# Antibody mutations against a DUF1104 domain-containing protein

The starting design is an antibody Fv whose heavy and light chains sit against a mostly helical surface of a DUF1104 domain-containing protein from Campylobacterales. Every structure and binding effect described here is computed, not measured.

Target sequence: MKQLFKLIFVIIFTSTLFAEDFSEMSTQELIAIMGYVKPANLPKFKSELRSRVSSMSSNEKKKYKKNLSKMK

Starting design: VH: EVQLLESGGGLVQPGGSLRLSCAASGFTISRSDMSWVRQAPGKGLEWVSAINAYLGTTYYADSVKGRFTISRDNSKNTLYLQMNSLRAEDTAVYYCAKDHNREQYIDFWGQGTLVTVSS VL: DIQMTQSPSSLSASVGDRVTITCRASQSINTNLNWYQQKPGKAPKLLIYAASSLQSGVPSRFSGSGSGTDFTLTISSLQPEDFATYYCQQDADYPSTFGQGTKVEIK

Residues are numbered sequentially along each chain, not by an antibody scheme. In CDR-H2, heavy N52, Y54 and L55 gather around target E29. Heavy D33 lies close to that same glutamate, while heavy R31 forms a salt bridge with target E24. In CDR-H3, heavy N101 hydrogen-bonds to the backbone of target E24, and heavy R102 pairs with target E48. The light chain follows target S54 to N59 through light N30, N32, A92 and D93. This design is the first running best.

## Mutant 1

Q: What does heavy Y54V, in CDR-H2, do to predicted binding?

A: Computed binding goes down sharply, and the running best stays. The tyrosine rests against target F18, E24, M25 and E29, with a hydrogen bond to E24 and another from its backbone to E29. With valine, no reliable bound structure emerges. A short, branched side chain probably cannot cover the surface that the ring spans, and it has no hydroxyl to offer.

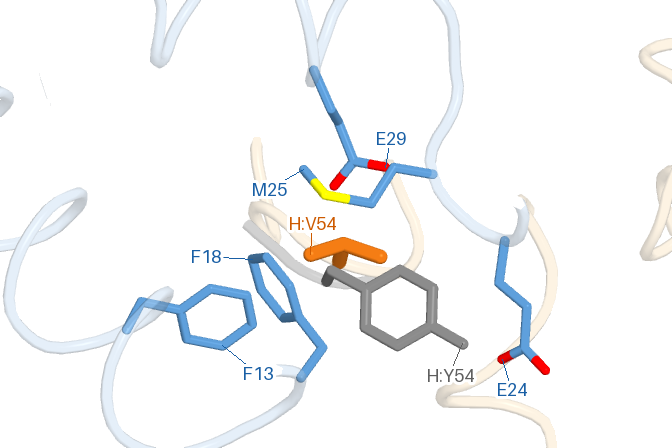
Heavy Y54V is overlaid on the earlier pose near target F18, E24, M25 and E29, with the old side chain gray, the new one orange and target residues blue. The close-ups each come from a single predicted structure, whose polar contacts are dashed; some don't hold up in repeat predictions, and the text doesn't count them.

## Mutant 2

Q: How do heavy R31S and D33Y fare together in CDR-H1?

A: Predicted binding is greatly reduced, so neither is kept. Heavy R31 has a salt bridge to target E24 that serine cannot make, and D33 sits near the like charge of target E29. The mutant has no dependable placement on the target. The missing charge pair, the bulk of tyrosine or both could be responsible.

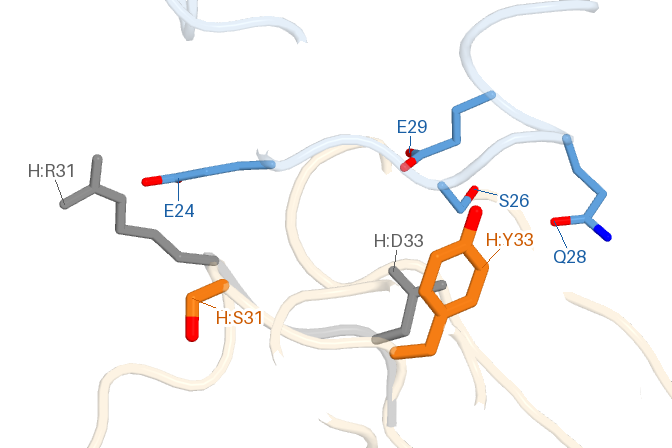
Heavy R31S and D33Y are overlaid on the earlier pose near target E24, S26, Q28 and E29.

## Mutant 3

Q: What follows from heavy D33E in CDR-H1 with heavy Y59W in CDR-H2?

A: Predicted binding is essentially unchanged, and the running best stands. Where aspartate lies near target E29, glutamate only grazes target S26. Heavy Y59 brushes target Q28, and tryptophan finds no lasting contact. Neither new side chain engages much, which may be why little changes.

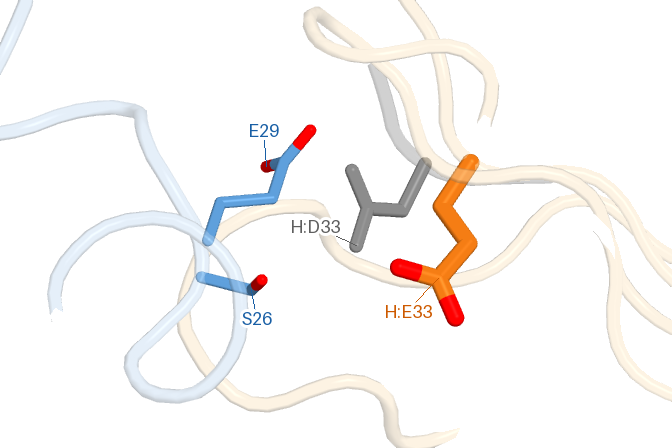
Heavy D33E is shown with target S26 and E29.

## Mutant 4

Q: How does CDR-H2 respond to heavy Y54Q and L55R?

A: Computed binding goes far down, and both mutations are dropped. Besides the tyrosine's contacts, the original loop has leucine lying against target F13, E29 and I33. The mutant's position on the target becomes uncertain. Two polar side chains presumably suit this largely hydrophobic patch poorly, though their separate effects are unknown.

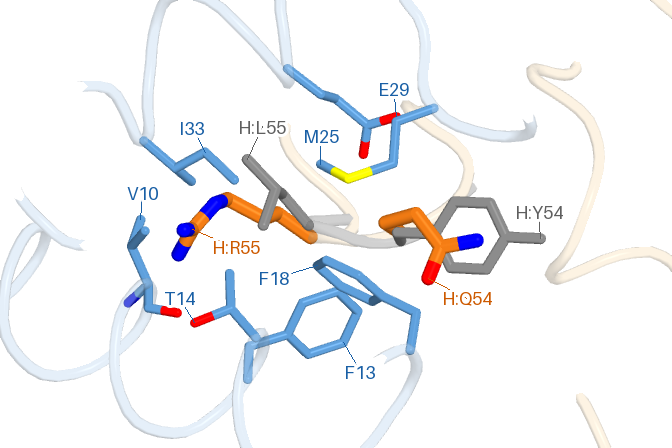
Heavy Y54Q and L55R are overlaid on the earlier pose near target F13, F18, M25, E29 and I33.

## Mutant 5

Q: What is the effect of heavy N52E, in CDR-H2?

A: Predicted binding is heavily reduced, leaving the running best in place. Asparagine sits against target E29, whereas the glutamate mutant yields no trustworthy complex. Repulsion is a likely cause, since another negative charge arrives where target E29 and heavy D33 are already close.

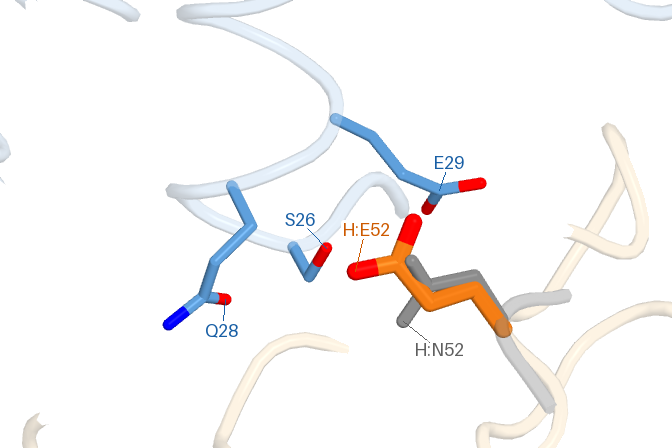
Heavy N52E is overlaid on the earlier pose near target S26, Q28 and E29.

## Mutant 6

Q: What happens with heavy N52L?

A: Computed binding holds about level, and the mutation is not adopted. Leucine leans on target E29 just as asparagine does. The amide therefore seems dispensable when an uncharged side chain of similar size fills the space.

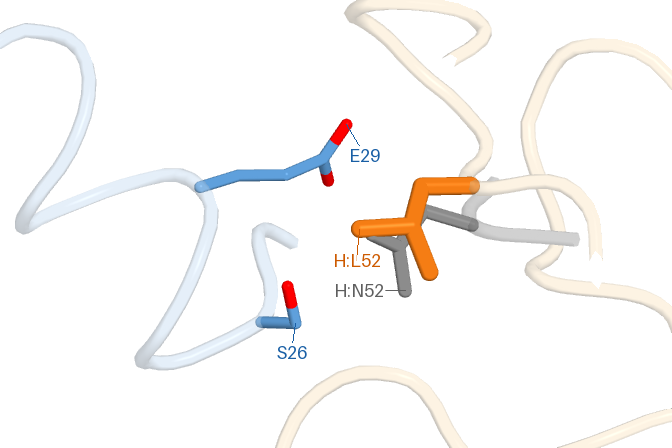
Heavy N52L is shown with target S26 and E29.

## Mutant 7

Q: And what of heavy N52G?

A: Computed binding goes down steeply, so asparagine remains. Glycine has no side chain to set against target E29, and the model settles on no clear binding arrangement. Taken with the leucine result, this suggests that the space needs filling, although glycine may also loosen the loop.

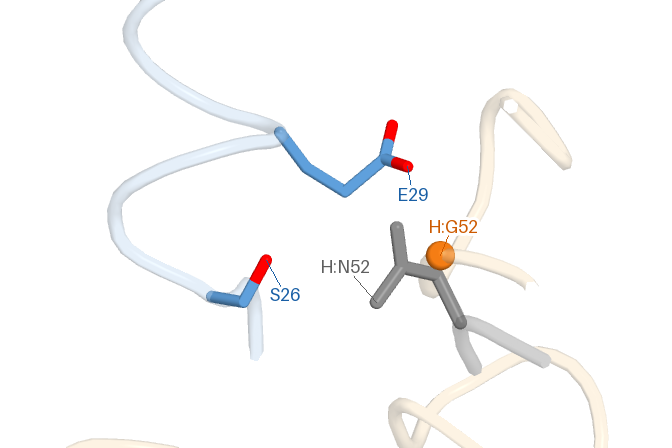
Heavy N52G is shown with target S26 and E29.

## Mutant 8

Q: What does heavy L55S do in CDR-H2?

A: Predicted binding is much reduced, and the mutation is discarded. Leucine touches target F13, E29 and I33, and its backbone hydrogen-bonds to E29. The serine mutant cannot be placed with confidence. Serine has the same backbone groups, so the loss probably comes from removing hydrophobic bulk beside target F13 and I33.

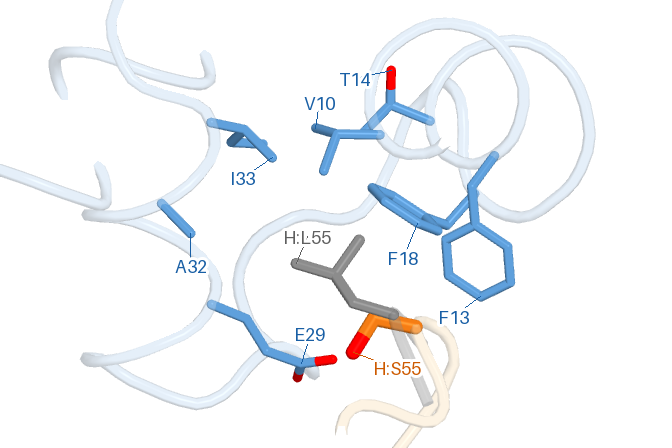
Heavy L55S is overlaid on the earlier pose near target F13, E29, A32 and I33.

## Mutant 9

Q: How does light N32K, in CDR-L1, affect the design?

A: Predicted binding is improved, and this mutant becomes the running best. Asparagine hydrogen-bonds to the backbone of target S55, while lysine instead forms a salt bridge with target E60. Its length and positive charge appear to buy a more valuable contact than the one given up.

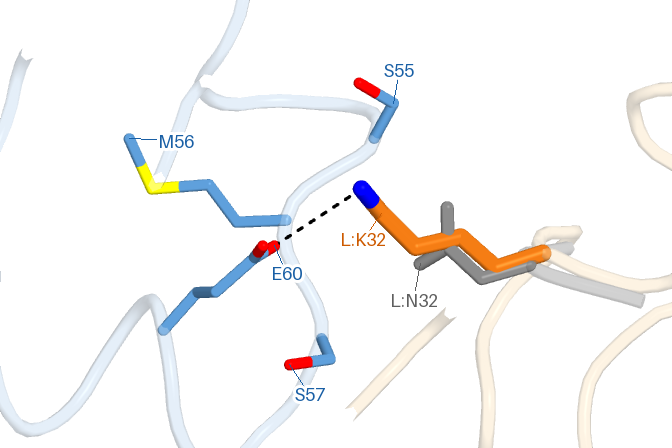
Light N32K is shown with target S55, M56, S57 and E60.

## Mutant 10

Q: With light N32K in place, what comes of light A92G in CDR-L3?

A: Computed binding goes up, and the mutation joins the running best. Glycine keeps the backbone hydrogen bond that alanine makes to target S57. The gains lie in neighbouring CDR-L1, where light Q27 now hydrogen-bonds to target S58. The backbone of light S28 also makes two hydrogen bonds to S58, one of them backbone to backbone. Removing a methyl group may let the light chain settle closer to this stretch.

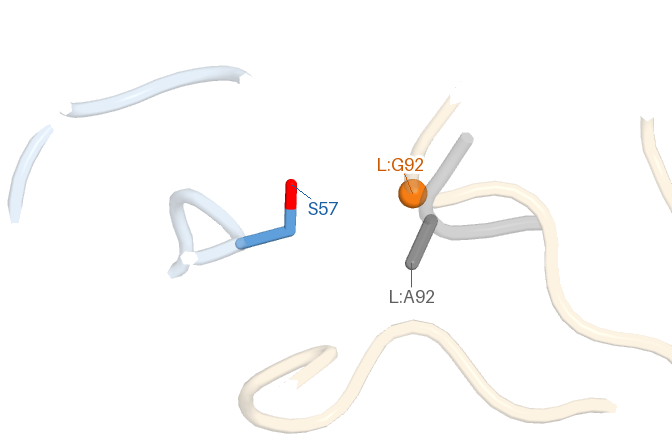
Light A92G is shown with target S57.

## Mutant 11

Q: What happens when the same position takes light G92I?

A: Predicted binding is reduced, so glycine stays. Isoleucine presses against target S57 in place of the backbone hydrogen bond, and light D93 gains a hydrogen bond to S57. However, light Q27 loses its bonds to target S58 and N59, and light S28 loses its backbone-to-backbone bond with S58. Both alanine and isoleucine trail glycine, which suggests that a side chain here holds CDR-L1 away from the target.

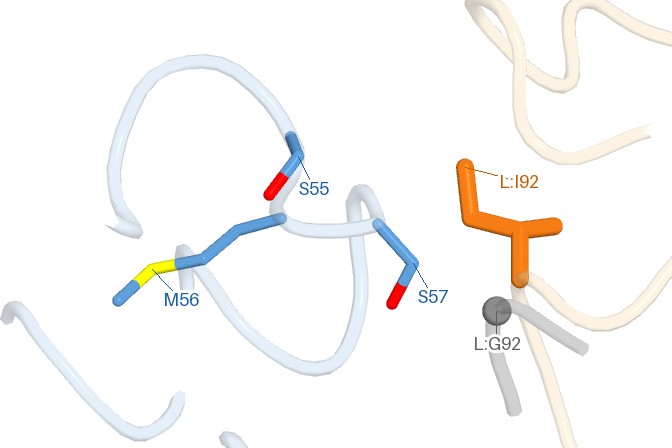
Light G92I is shown with target S55, M56 and S57.

## Mutant 12

Q: What does light S28R do in CDR-L1?

A: Predicted binding is about the same, and serine is retained. Arginine preserves both hydrogen bonds to target S58, though light Q27 loses its own bond to that residue. Position 28 works through its backbone, so its side chain probably matters little.

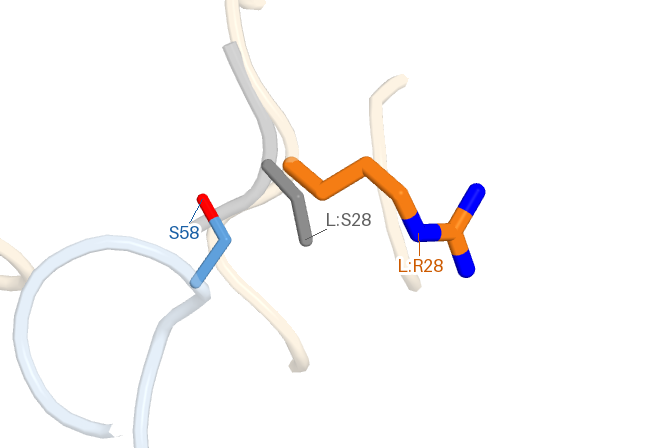
Light S28R is shown with target S58.

## Mutant 13

Q: How do heavy N52K in CDR-H2 and light D91T in CDR-L3 fare as a pair?

A: Computed binding goes up, and both enter the running best alongside light N32K and A92G. Lysine keeps the packing against target E29 and adds a hydrogen bond to target S26. Light 91 only skims target E60, as either aspartate or threonine. Elsewhere, heavy N101 regains its bond to the backbone of target E24, heavy Y54 loses its hydrogen bond and packing with E24, and light D93 loses a salt bridge with target K63.

Both mutations make the binder less negative near a target glutamate, which plausibly helps. Neither is tested alone, so the credit belongs to the pair.

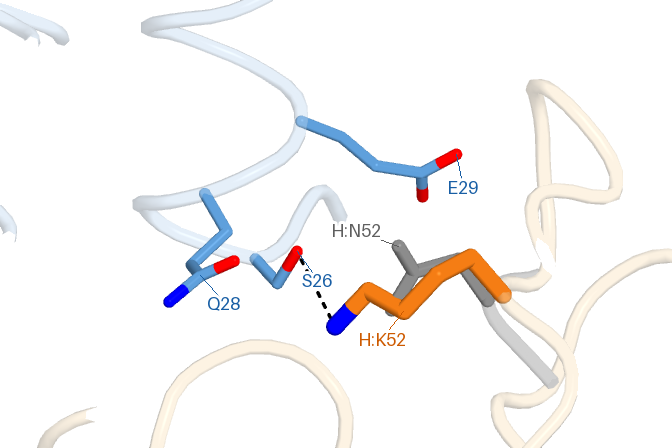
Heavy N52K is shown with target S26, Q28 and E29.

## Mutant 14

Q: What results from heavy L55S combined with light D93F in CDR-L3?

A: Predicted binding is drastically reduced, and neither mutation is carried forward. In the running best, heavy L55 contacts target F9 as well as F13, E29 and I33, while light D93 touches and hydrogen-bonds to target N59. The mutant gives no convincing bound structure. Heavy L55S alone causes a similar fall in mutant 8 and may suffice here, leaving the effect of phenylalanine unknown.

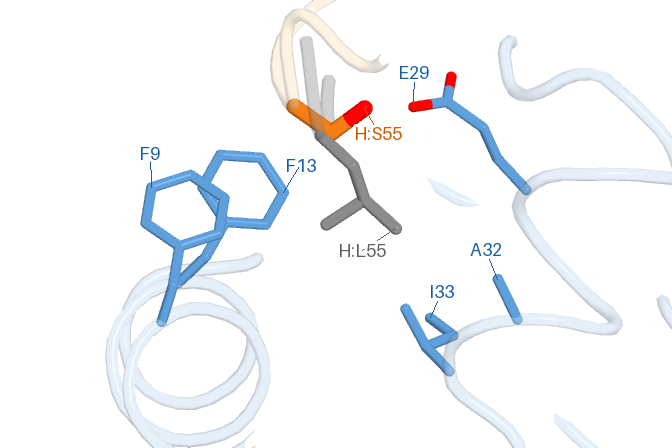
Heavy L55S is overlaid on the earlier pose near target F9, F13, E29 and I33.

## Mutant 15

Q: What does light S28R do now that heavy N52K and light D91T are present?

A: Once more, predicted binding is practically unchanged, and the running best is kept. The two backbone hydrogen bonds to target S58 persist, and arginine adds no contact of its own.

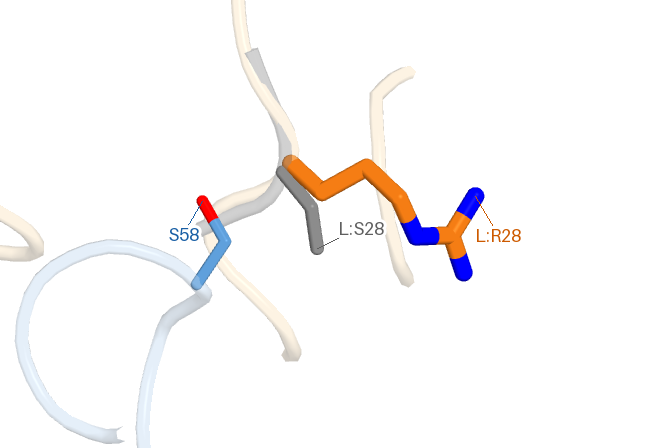
Light S28R is shown with target S58.

## Mutant 16

Q: What is the effect of heavy D33R, in CDR-H1?

A: Computed binding goes down by a wide margin, so aspartate stays. Arginine does turn the like-charge encounter with target E29 into a salt bridge. Heavy R102 also gains a bond to the backbone of target S23, and heavy Q104 meets target S26. But heavy R31 loses the salt bridge it now has with target D21, heavy K52 its bond to target S26, and heavy Y54 its contact with target M25. A long, positive side chain near heavy K52 may unsettle its neighbours, costing more than the new charge pair returns.

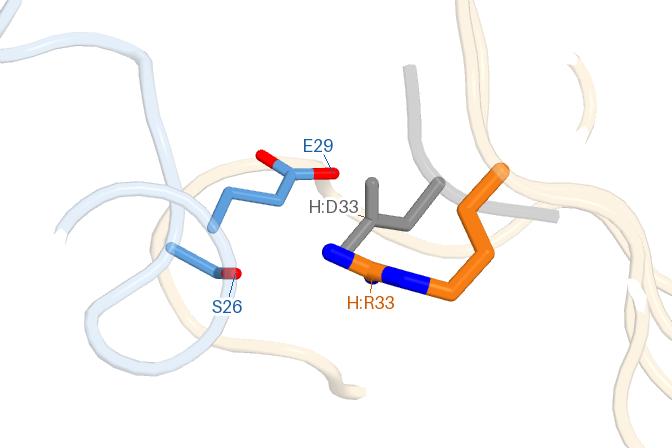
Heavy D33R is shown with target S26 and E29.

## What this target wants from a binder

The best design overall is mutant 13, carrying heavy N52K and light N32K, D91T and A92G. Its predicted binding is greatly improved over the start, and its interface is modelled with confidence.

Final design: VH: EVQLLESGGGLVQPGGSLRLSCAASGFTISRSDMSWVRQAPGKGLEWVSAIKAYLGTTYYADSVKGRFTISRDNSKNTLYLQMNSLRAEDTAVYYCAKDHNREQYIDFWGQGTLVTVSS VL: DIQMTQSPSSLSASVGDRVTITCRASQSINTKLNWYQQKPGKAPKLLIYAASSLQSGVPSRFSGSGSGTDFTLTISSLQPEDFATYYCQQTGDYPSTFGQGTKVEIK

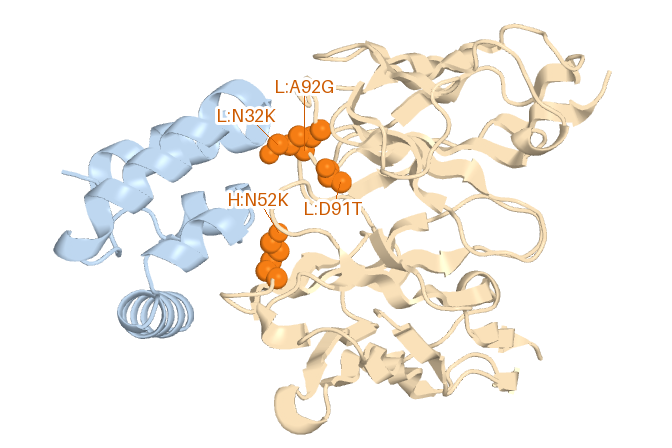
The final complex shows the target in pale blue and the binder in pale orange, with side chains that differ from the start as orange spheres.

On the heavy chain, the predictions favor large, mostly hydrophobic side chains at Y54 and L55, which together cover target F9, F13, M25, E29 and I33. Heavy 52 needs a side chain that packs against target E29 without a negative charge: asparagine and leucine serve equally, and lysine succeeds in combination with light T91. Heavy R31 and R102 pair with target D21 and E48, though neither is tested alone.

On the light chain, the predictions favor lysine at 32 to reach target E60, and glycine at 92, which appears to let Q27 and S28 hydrogen-bond to target S58. Light 28 accepts serine or arginine, while light N30 and D93 supply further hydrogen bonds along target S54 to N59.

The predictions argue against shrinking heavy 54 or 55 or making both polar, against glycine or glutamate at heavy 52, and against bulk at light 92. They also disfavor arginine at heavy 33, where an attractive salt bridge comes with the loss of surrounding contacts.